# Mutating a nanobody against a SPOR domain-containing protein

The starting design is a 113-residue nanobody (VHH) that lays its three CDR loops across a mostly helical face of a SPOR domain-containing protein, with CDR3 running alongside the target's C-terminal tail.

Target sequence: MLIRSQNKEVLVAFESLPNIEVSGRVISARRDMGWCCLLGEYSTKAKAMKVLDMIQEAYEEYKITCTFLTGFTGHRAIVESNDIQVNGFKELVKSFKKNMVFQMPEDSEVEA

Starting nanobody: DVQLVESGGGLVQPGGSLRLSCAASESILSFNRLAWYRQGPGEQRELVAVIGAFGITTYADSVKGRFTISRDNAKNMVYLLMSNLRPEDTAVYYCNRIYYSPWGQGTQVTVSS

Here is the predicted structure of the unmutated complex.
């Protein structure tokens, strides 16, 4: 899963990061001890913590999808003649493409 | 701004059924979890049902077996089918993404004899 920063200028791979952390009102990604990338800043720590939960939930959904798609492509490729199953798979792939990137929300989008 | 507009509420007798609709102003394909909430008079808003991007659903214990959440990504719609309605289901019902604002106006459901 990719994360796009709040200002939309940075794109990071979630799986390549040792951590994502809240410090005060700021969510940052770290690659190592000397490198830190700002993902977003919020008006309160409570909002930043909610956004950290959003990232966790998005990753959970992404991993479930990856696992299902891997199993599905291995088994369903032989039974492609079923129009209903093919259409269901096409919709699943569209959803997966749209959920590969988590956009860090604006402060105003986060529930207080 | 993403707008979610709730509709389909009304007055219904106990044991009756309603289907609520939630229309999104943009594609819901990139939305992760979508949810229905409800708020009774003088109460806090409570989570009723959740649907993930792949159709995995969860329900509050008070509505399990009676309510069904669904999503139609092609139509940008979320639905709540409510069956066997009870007076305690009387509330304003809201559709939203979890932890997001703003909230819509909701749709009133009233269950009374």
């Amino acid at each position: 899963m990719l994360i796009r920063s709040q200002n939309k200028e940075v794109l990071v791979a979630f799986e390549s990061l040792p951590n994502i952390e809240v410090s005060g009102r700021v969510i940052s990604a770290r690659r190592d001890m000397g490198w830190c990338c700002l993902l977003g800043e919020y008006s309160t720590k409570a909002k930043a913590m909610k956004v950290l939960d959003m990232i966790q939930e998005a990753y959970e959904e992404y991993k479930i999808t990856c696992t299902f798609l891997t199993g599905f492509t291995g088994h369903r490729a032989i039974v492609e003649s079923n129009d209903i199953q093919v259409n269901g798979f096409k919709e699943l792939v569209k959803s997966f493409k749209k959920n590969m990137v988590f956009q860090m929300p604006e402060d105003s989008e986060v529930e207080a | 701004d993403v707008q979610l507009v709730e509709s389909g509420g009304g007055l219904v007798q106990p044991g009756g059924s309603l289907r609520l609709s939630c229309a999104a102003s943009e594609s819901i394909l990139s939305f992760n979890r979508l949810a229905w909430y409800r708020q009774g008079p003088g109460e806090q808003r409570e989570l009723v049902a959740v649907i993930g991007a792949f159709g995995i659903t969860t329900y509050a214990d008070s509505v399990k077996g009676r309510f069904t959440i669904s999503r139609d990504n092609a139509k940008n719609m979320v639905y709540l089918l409510m069956s066997n309605l009870r007076p305690e289901d009387t509330a304003v019902y809201y559709c939203n993404r979890i932890y997001y604002s703003p909230w819509g106006q909701g749709t009133q459901v009233t269950v009374s004899s």

All structures and binding changes here are computed predictions, with nothing measured. Numbering is sequential along each chain and follows no antibody scheme.

In CDR1, L29 rests against the target's K94, S95 and K98, while R33 forms a salt bridge with target E57. CDR2 places F54 on target E61, T65 and L92. In CDR3, Y99 and Y100 both touch target M54, and the backbones of Y99 and S101 hydrogen-bond to those of target E111 and E109, respectively. Each mutant is built on the best design so far, the current lead, and compared with it.

1. With F54L in CDR2, predicted affinity rises. The phenylalanine lies against target E61, T65 and L92, whereas leucine keeps L92 and reaches I64 and F68. A smaller aliphatic side chain seems to fit better among these hydrophobic helix residues. This mutant becomes the current lead.

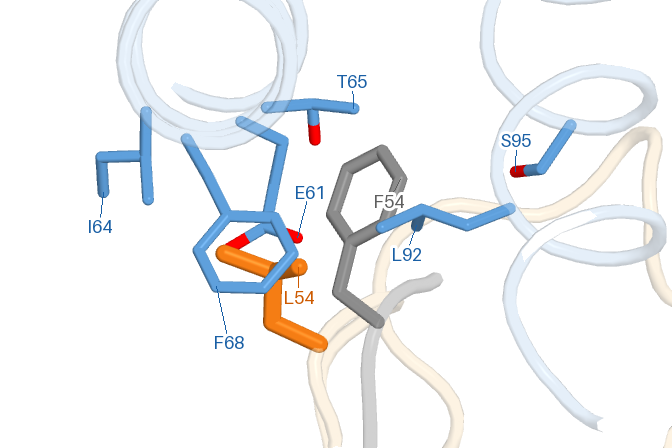
F54L, with the old side chain in gray, the new one in orange and target residues including I64, F68 and L92 in blue. In every panel, a dashed line is a polar contact in that particular model; the text follows the consensus of the predictions, so the two can differ.

2. S101L in CDR3 leaves predicted affinity about the same. Serine hydrogen-bonds to the backbone of target S108. Leucine gives up that bond but lies along target E109, V110 and E111, keeping the main-chain bond to E109. The added packing may simply offset the lost polar contact, and the mutation is not kept.

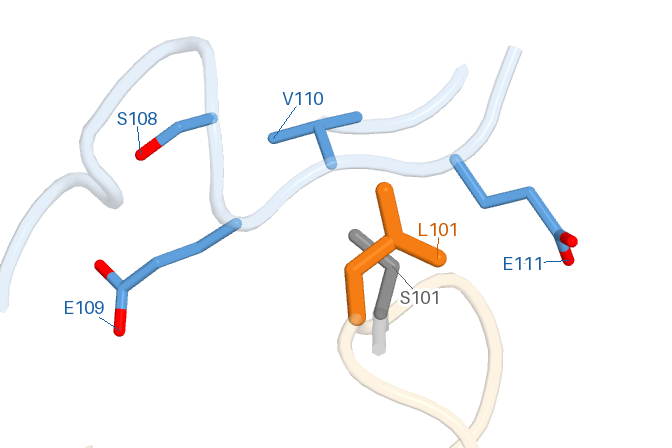
S101L beside target S108, E109, V110 and E111.

3. Predicted affinity holds steady with Y99H, also in CDR3. Tyrosine touches target K50, D53 and M54 and hydrogen-bonds to D53, while histidine loses K50 and bonds to E57 instead. The nanobody's R33 meanwhile loses its salt bridge to that glutamate, so this looks like an even exchange. The lead keeps Y99.

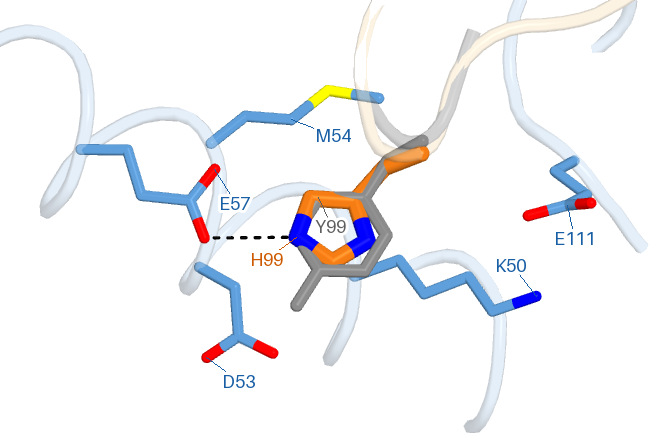
Y99H with target K50, D53, M54, E57 and E111.

4. L54V shortens the CDR2 side chain further, and predicted affinity rises. Valine retains leucine's contacts with target I64, F68 and L92 and adds T65. The progression from phenylalanine to leucine to valine suggests a shallow hydrophobic patch that suits a compact, branched residue. V54 is carried forward.

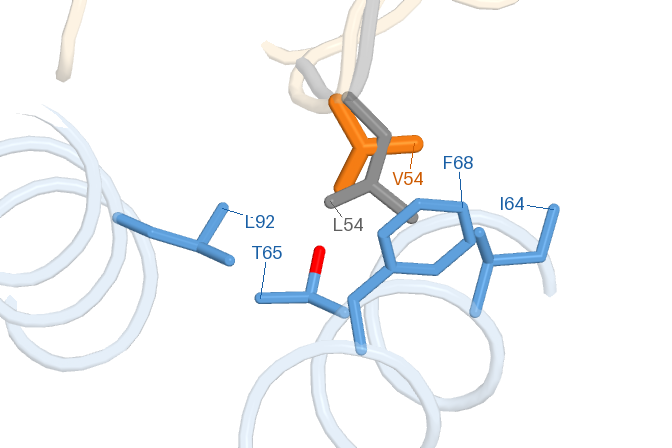
L54V among target I64, T65, F68 and L92.

5. When S101F goes into CDR3, predicted affinity falls. The main-chain bond to target E109 survives, but serine's bond to target S108 and its contact with E111 disappear, and the ring finds no packing in return. Nanobody Y100 also loses touch with target E109. These uncompensated losses probably explain the drop.

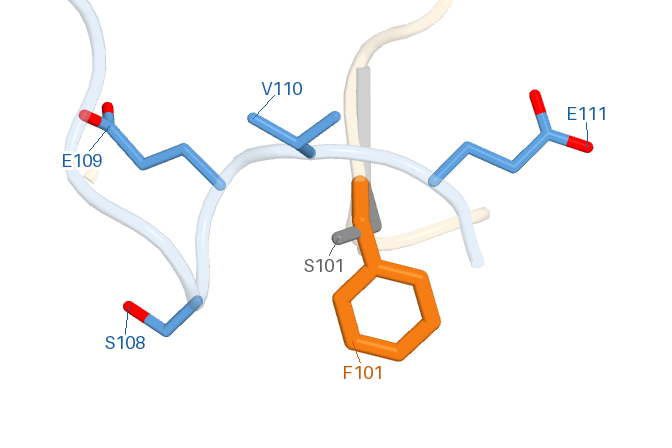
S101F next to target residues S108 through E111.

6. Combining S30L in CDR1 with S101L in CDR3 makes predicted affinity fall. L101 again trades the bond to target S108 for packing along the tail. S30 only grazes target K98 and N99, but L30 settles on K98, which the nanobody's L29 stops touching. Since S101L was neutral on an earlier lead, suspicion goes to S30L, though this pair cannot establish that.

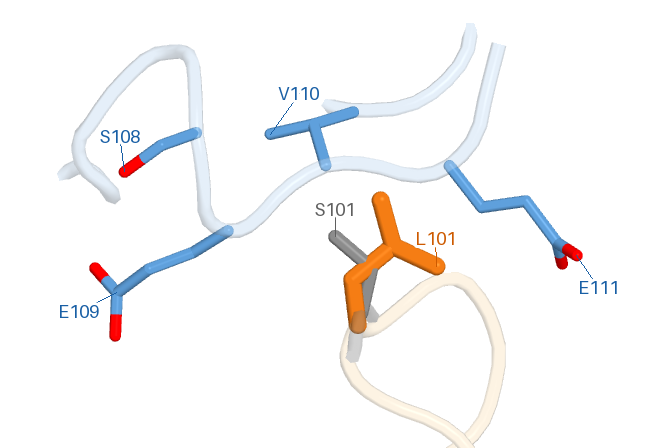
The S101L mutation of this pair, with target S108, E109, V110 and E111.

7. Y99H, now on the V54 lead, gives essentially unchanged predicted affinity. Histidine again drops target K50, stays on D53 and M54, and hydrogen-bonds to E57, with the backbone bond to E111 intact. The nanobody's framework residues R45 and W103 gain polar contacts with target E111, to no evident benefit. The current lead stands.

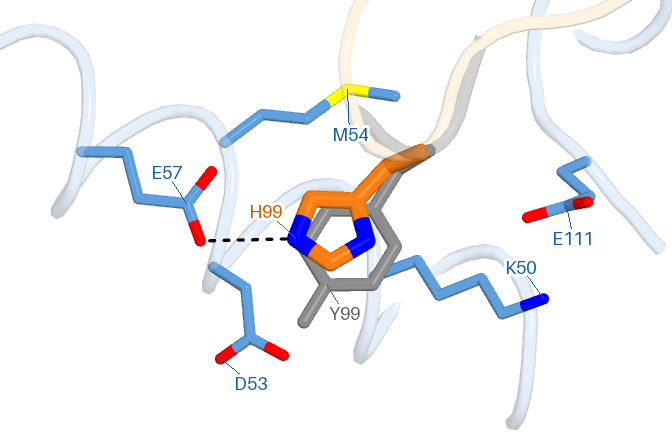
Y99H near target K50, D53, M54 and E57.

8. S30Y in CDR1 has little effect on predicted affinity. Where serine hardly reaches the target, tyrosine lies on K94 and K98 and makes a backbone hydrogen bond to N99. However, nanobody L29 loses its own K98 contact and N99 bond. Position 30 appears to take over its neighbor's work, and the mutation is left behind.

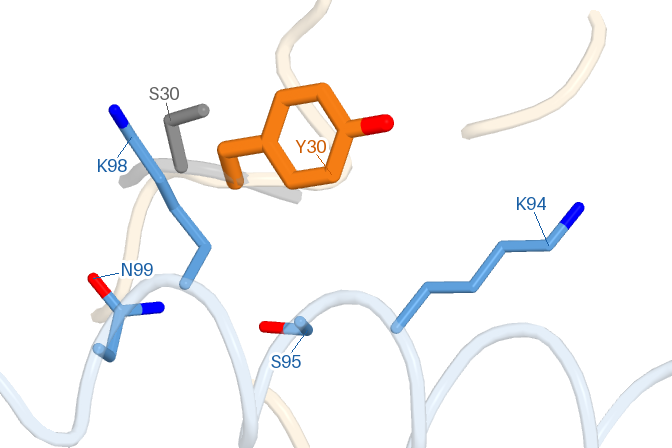
S30Y with target K94, S95, K98 and N99.

9. Predicted affinity falls sharply with Y100I in CDR3. In the lead, the tyrosine touches both M54 on a target helix and E109 near the target's C terminus. The mutant cannot be placed reliably, so its contacts are unknown. Plausibly, a short, branched side chain cannot replace the broad ring between those surfaces.

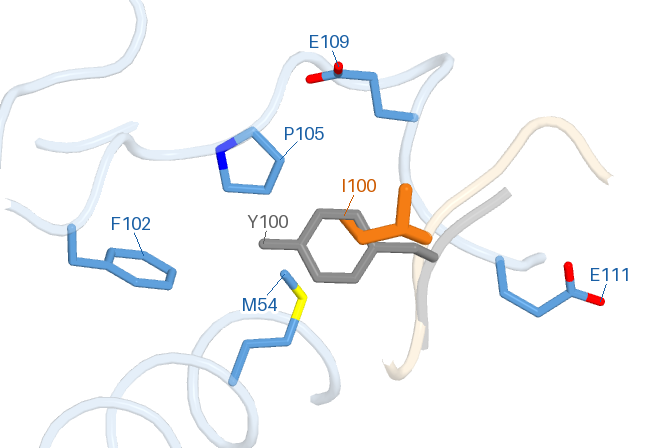
Y100I with target M54, F102, P105, E109 and E111.

10. Y100R puts a long, charged side chain at the same position, and predicted affinity falls steeply. Arginine still reaches target M54 but no longer lies against E109, despite their opposite charges. Nanobody N32 and R33 lose packing contacts too. With neither isoleucine nor arginine able to substitute, the site seems to need tyrosine's shape or aromatic character.

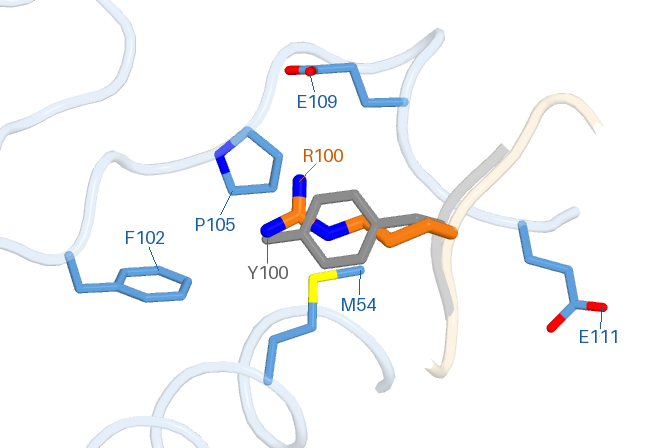
Y100R amid target M54, F102, P105 and E109.

11. I98R and S101L enter CDR3 together, and predicted affinity rises. I98 merely brushes target M54 and E57, whereas arginine forms a salt bridge with E57, a natural partner on this acidic helix. L101 lies along target E109, V110 and E111. The earlier neutral result for S101L makes the salt bridge an attractive explanation, but I98R is not tested alone, so the gain belongs to the pair. Both join the current lead.

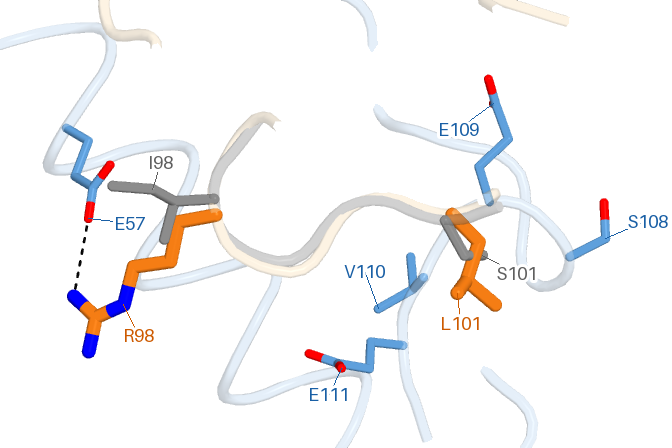
I98R and S101L with target E57 and S108 through E111.

12. Pairing S30L in CDR1 with Y99H in CDR3 brings a large fall in predicted affinity. L30 engages target S95 and N99, while nanobody L29 lets go of target K98. H99 loses target D53 and hydrogen-bonds to E57, now the partner of nanobody R98. Disturbance of L29 and competition for that glutamate could both contribute.

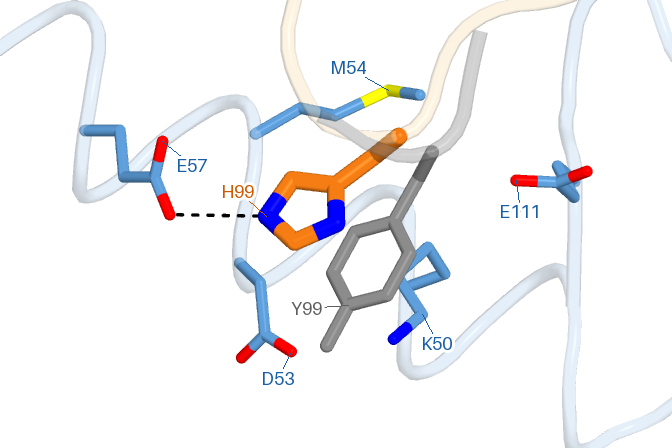
The Y99H mutation of this pair, with target K50, D53, M54 and E57.

13. With V54L in CDR2 and Y99H in CDR3, predicted affinity falls. Leucine loses the contact with target T65, and histidine again exchanges packing on target D53 for a bond to E57. The result agrees with the earlier preference for valine at 54, although histidine may also carry a cost beside R98.

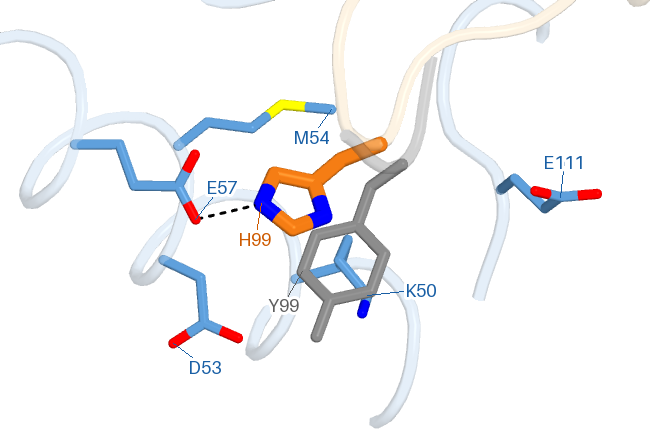
Y99H shown against target K50, D53, M54, E57 and E111.

14. Predicted affinity falls for the CDR1 double mutant S30L and F31P. Both original residues make only glancing contact. Now L30 reaches target E61, T65, F96 and N99, and P31 touches target A58 and N99. In exchange, nanobody L29 loses its contact with target K94 and its bond to N99, and nanobody N32 leaves target E61. The new contacts apparently do not repay the rearrangement of the loop.

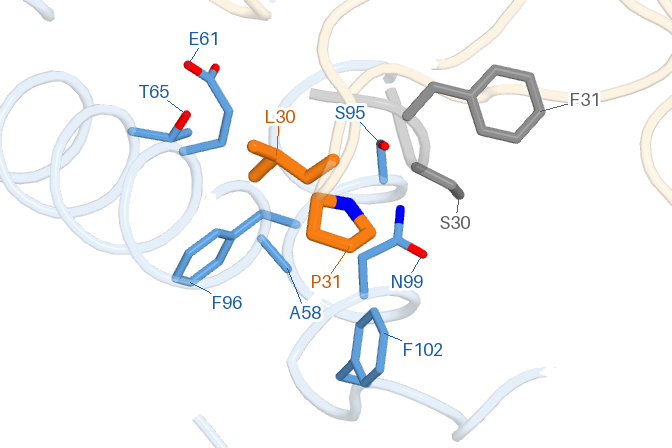
S30L and F31P, with the old binder overlaid on the new pose, near target A58, E61, T65, F96 and N99.

15. S30L on its own makes predicted affinity fall. Leucine gains a firmer contact with target K98 than serine had, but nanobody L29 comes away from target K94 and K98. This isolates a cost for S30L, most likely because it displaces a better-placed neighbor.

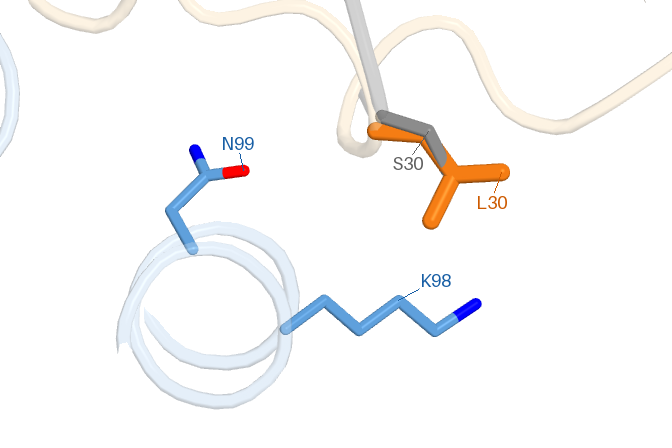
S30L beside target K98 and N99.

16. When S30L is combined with V54L, predicted affinity falls a long way. The nanobody shifts on the target, with L30 moving onto target T65, L92 and S95. L54 holds only target I64 and F68, and L29 loses its packing on target K94, S95 and K98. L30 seems to intrude on the patch that V54 occupied, unsettling both CDR1 and CDR2.

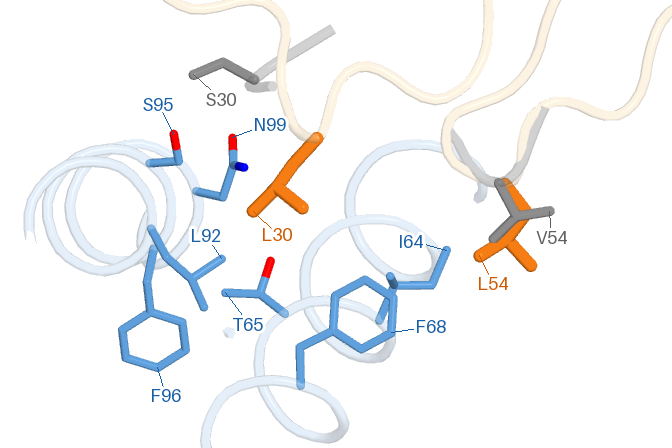
V54L and S30L, with the old binder overlaid on the new pose, among target I64, T65, F68, L92 and S95.

17. N32Y in CDR1 comes with L101A in CDR3, and predicted affinity falls. Tyrosine keeps asparagine's contacts with target E61 and N99 and adds A58. Alanine preserves the backbone bond to target E109 and still touches E111, but loses the packing on E109 and V110. Thinner coverage of the tail is a reasonable explanation, though the bulk of Y32 could also matter.

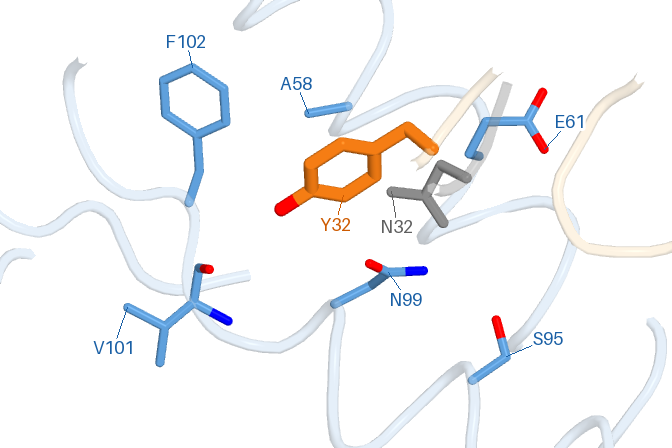
The N32Y mutation of this pair, with target residues including A58, E61 and N99.

18. For L29S in CDR1 plus G52P in CDR2, predicted affinity falls heavily. S29 retains a backbone bond to target S95 but loses the bond to N99 and all of leucine's packing on K94, S95 and K98. Proline, like glycine, scarcely meets target E61, yet it could strain CDR2, where V54 loses target T65. Either mutation or both may be responsible.

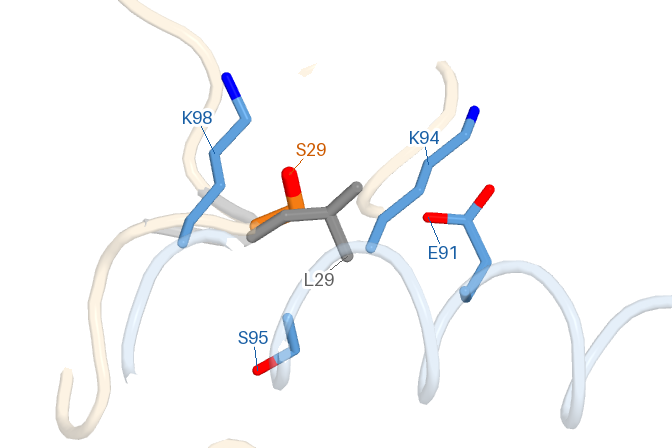
The L29S mutation of this pair, with target E91, K94, S95 and K98.

19. F31P alone in CDR1 leaves predicted affinity roughly level. Phenylalanine only skims target N99, while proline sits against K98 and N99 and makes a backbone bond to N99. Nanobody L29 loses its packing on target K94, S95 and K98, so the gains and losses may cancel. The current lead is retained.

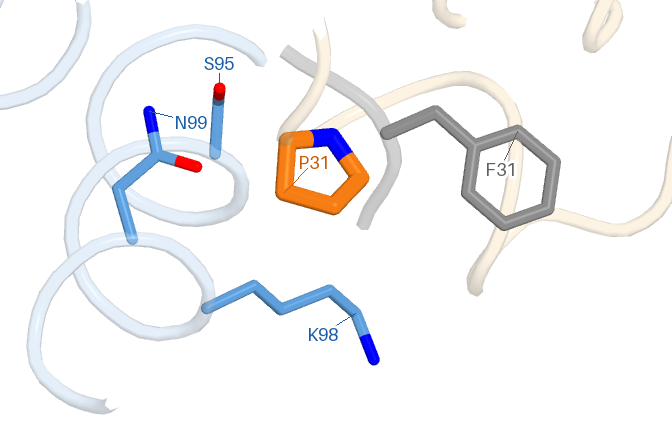
F31P near target S95, K98 and N99.

The best design overall is mutant 11, which carries F54V, I98R and S101L relative to the start. Its predicted affinity is far higher than the starting design's, and its interface is modelled with confidence.

Final nanobody: DVQLVESGGGLVQPGGSLRLSCAASESILSFNRLAWYRQGPGEQRELVAVIGAVGITTYADSVKGRFTISRDNAKNMVYLLMSNLRPEDTAVYYCNRRYYLPWGQGTQVTVSS

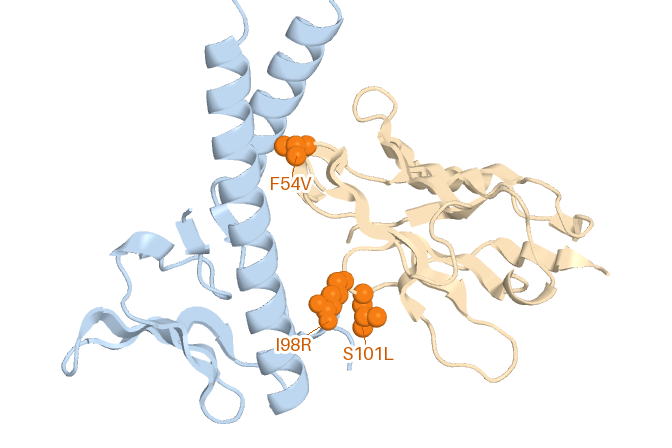
The final complex, with the target in pale blue, the nanobody in pale orange and the side chains that differ from the start as orange spheres.

Against this target, the predictions favor a compact hydrophobic residue at nanobody position 54, facing target I64, T65, F68 and L92, with valine ahead of leucine and leucine ahead of phenylalanine. The favored design also meets the acidic helix with positive charge: R98 pairs with target E57, and R33 with target E60 and E61.

In CDR3, the predictions strongly favor keeping tyrosine at 100, against target M54, over isoleucine or arginine. Nanobody positions 99 and 101 hold the target's tail through backbone hydrogen bonds. Histidine at 99 offers no advantage over tyrosine. At 101, leucine is favored in combination with R98, while phenylalanine is one to avoid.

In CDR1, the predictions favor leaving L29 seated on target K94, S95 and K98, where the lysines' hydrocarbon stems offer a nonpolar surface. Tyrosine at 30 and proline at 31 are tolerated without gain, but leucine at 30 lowers predicted affinity in every mutant that contains it. New contacts from these two positions repeatedly come at L29's expense, so judge any addition here by what its neighbors give up.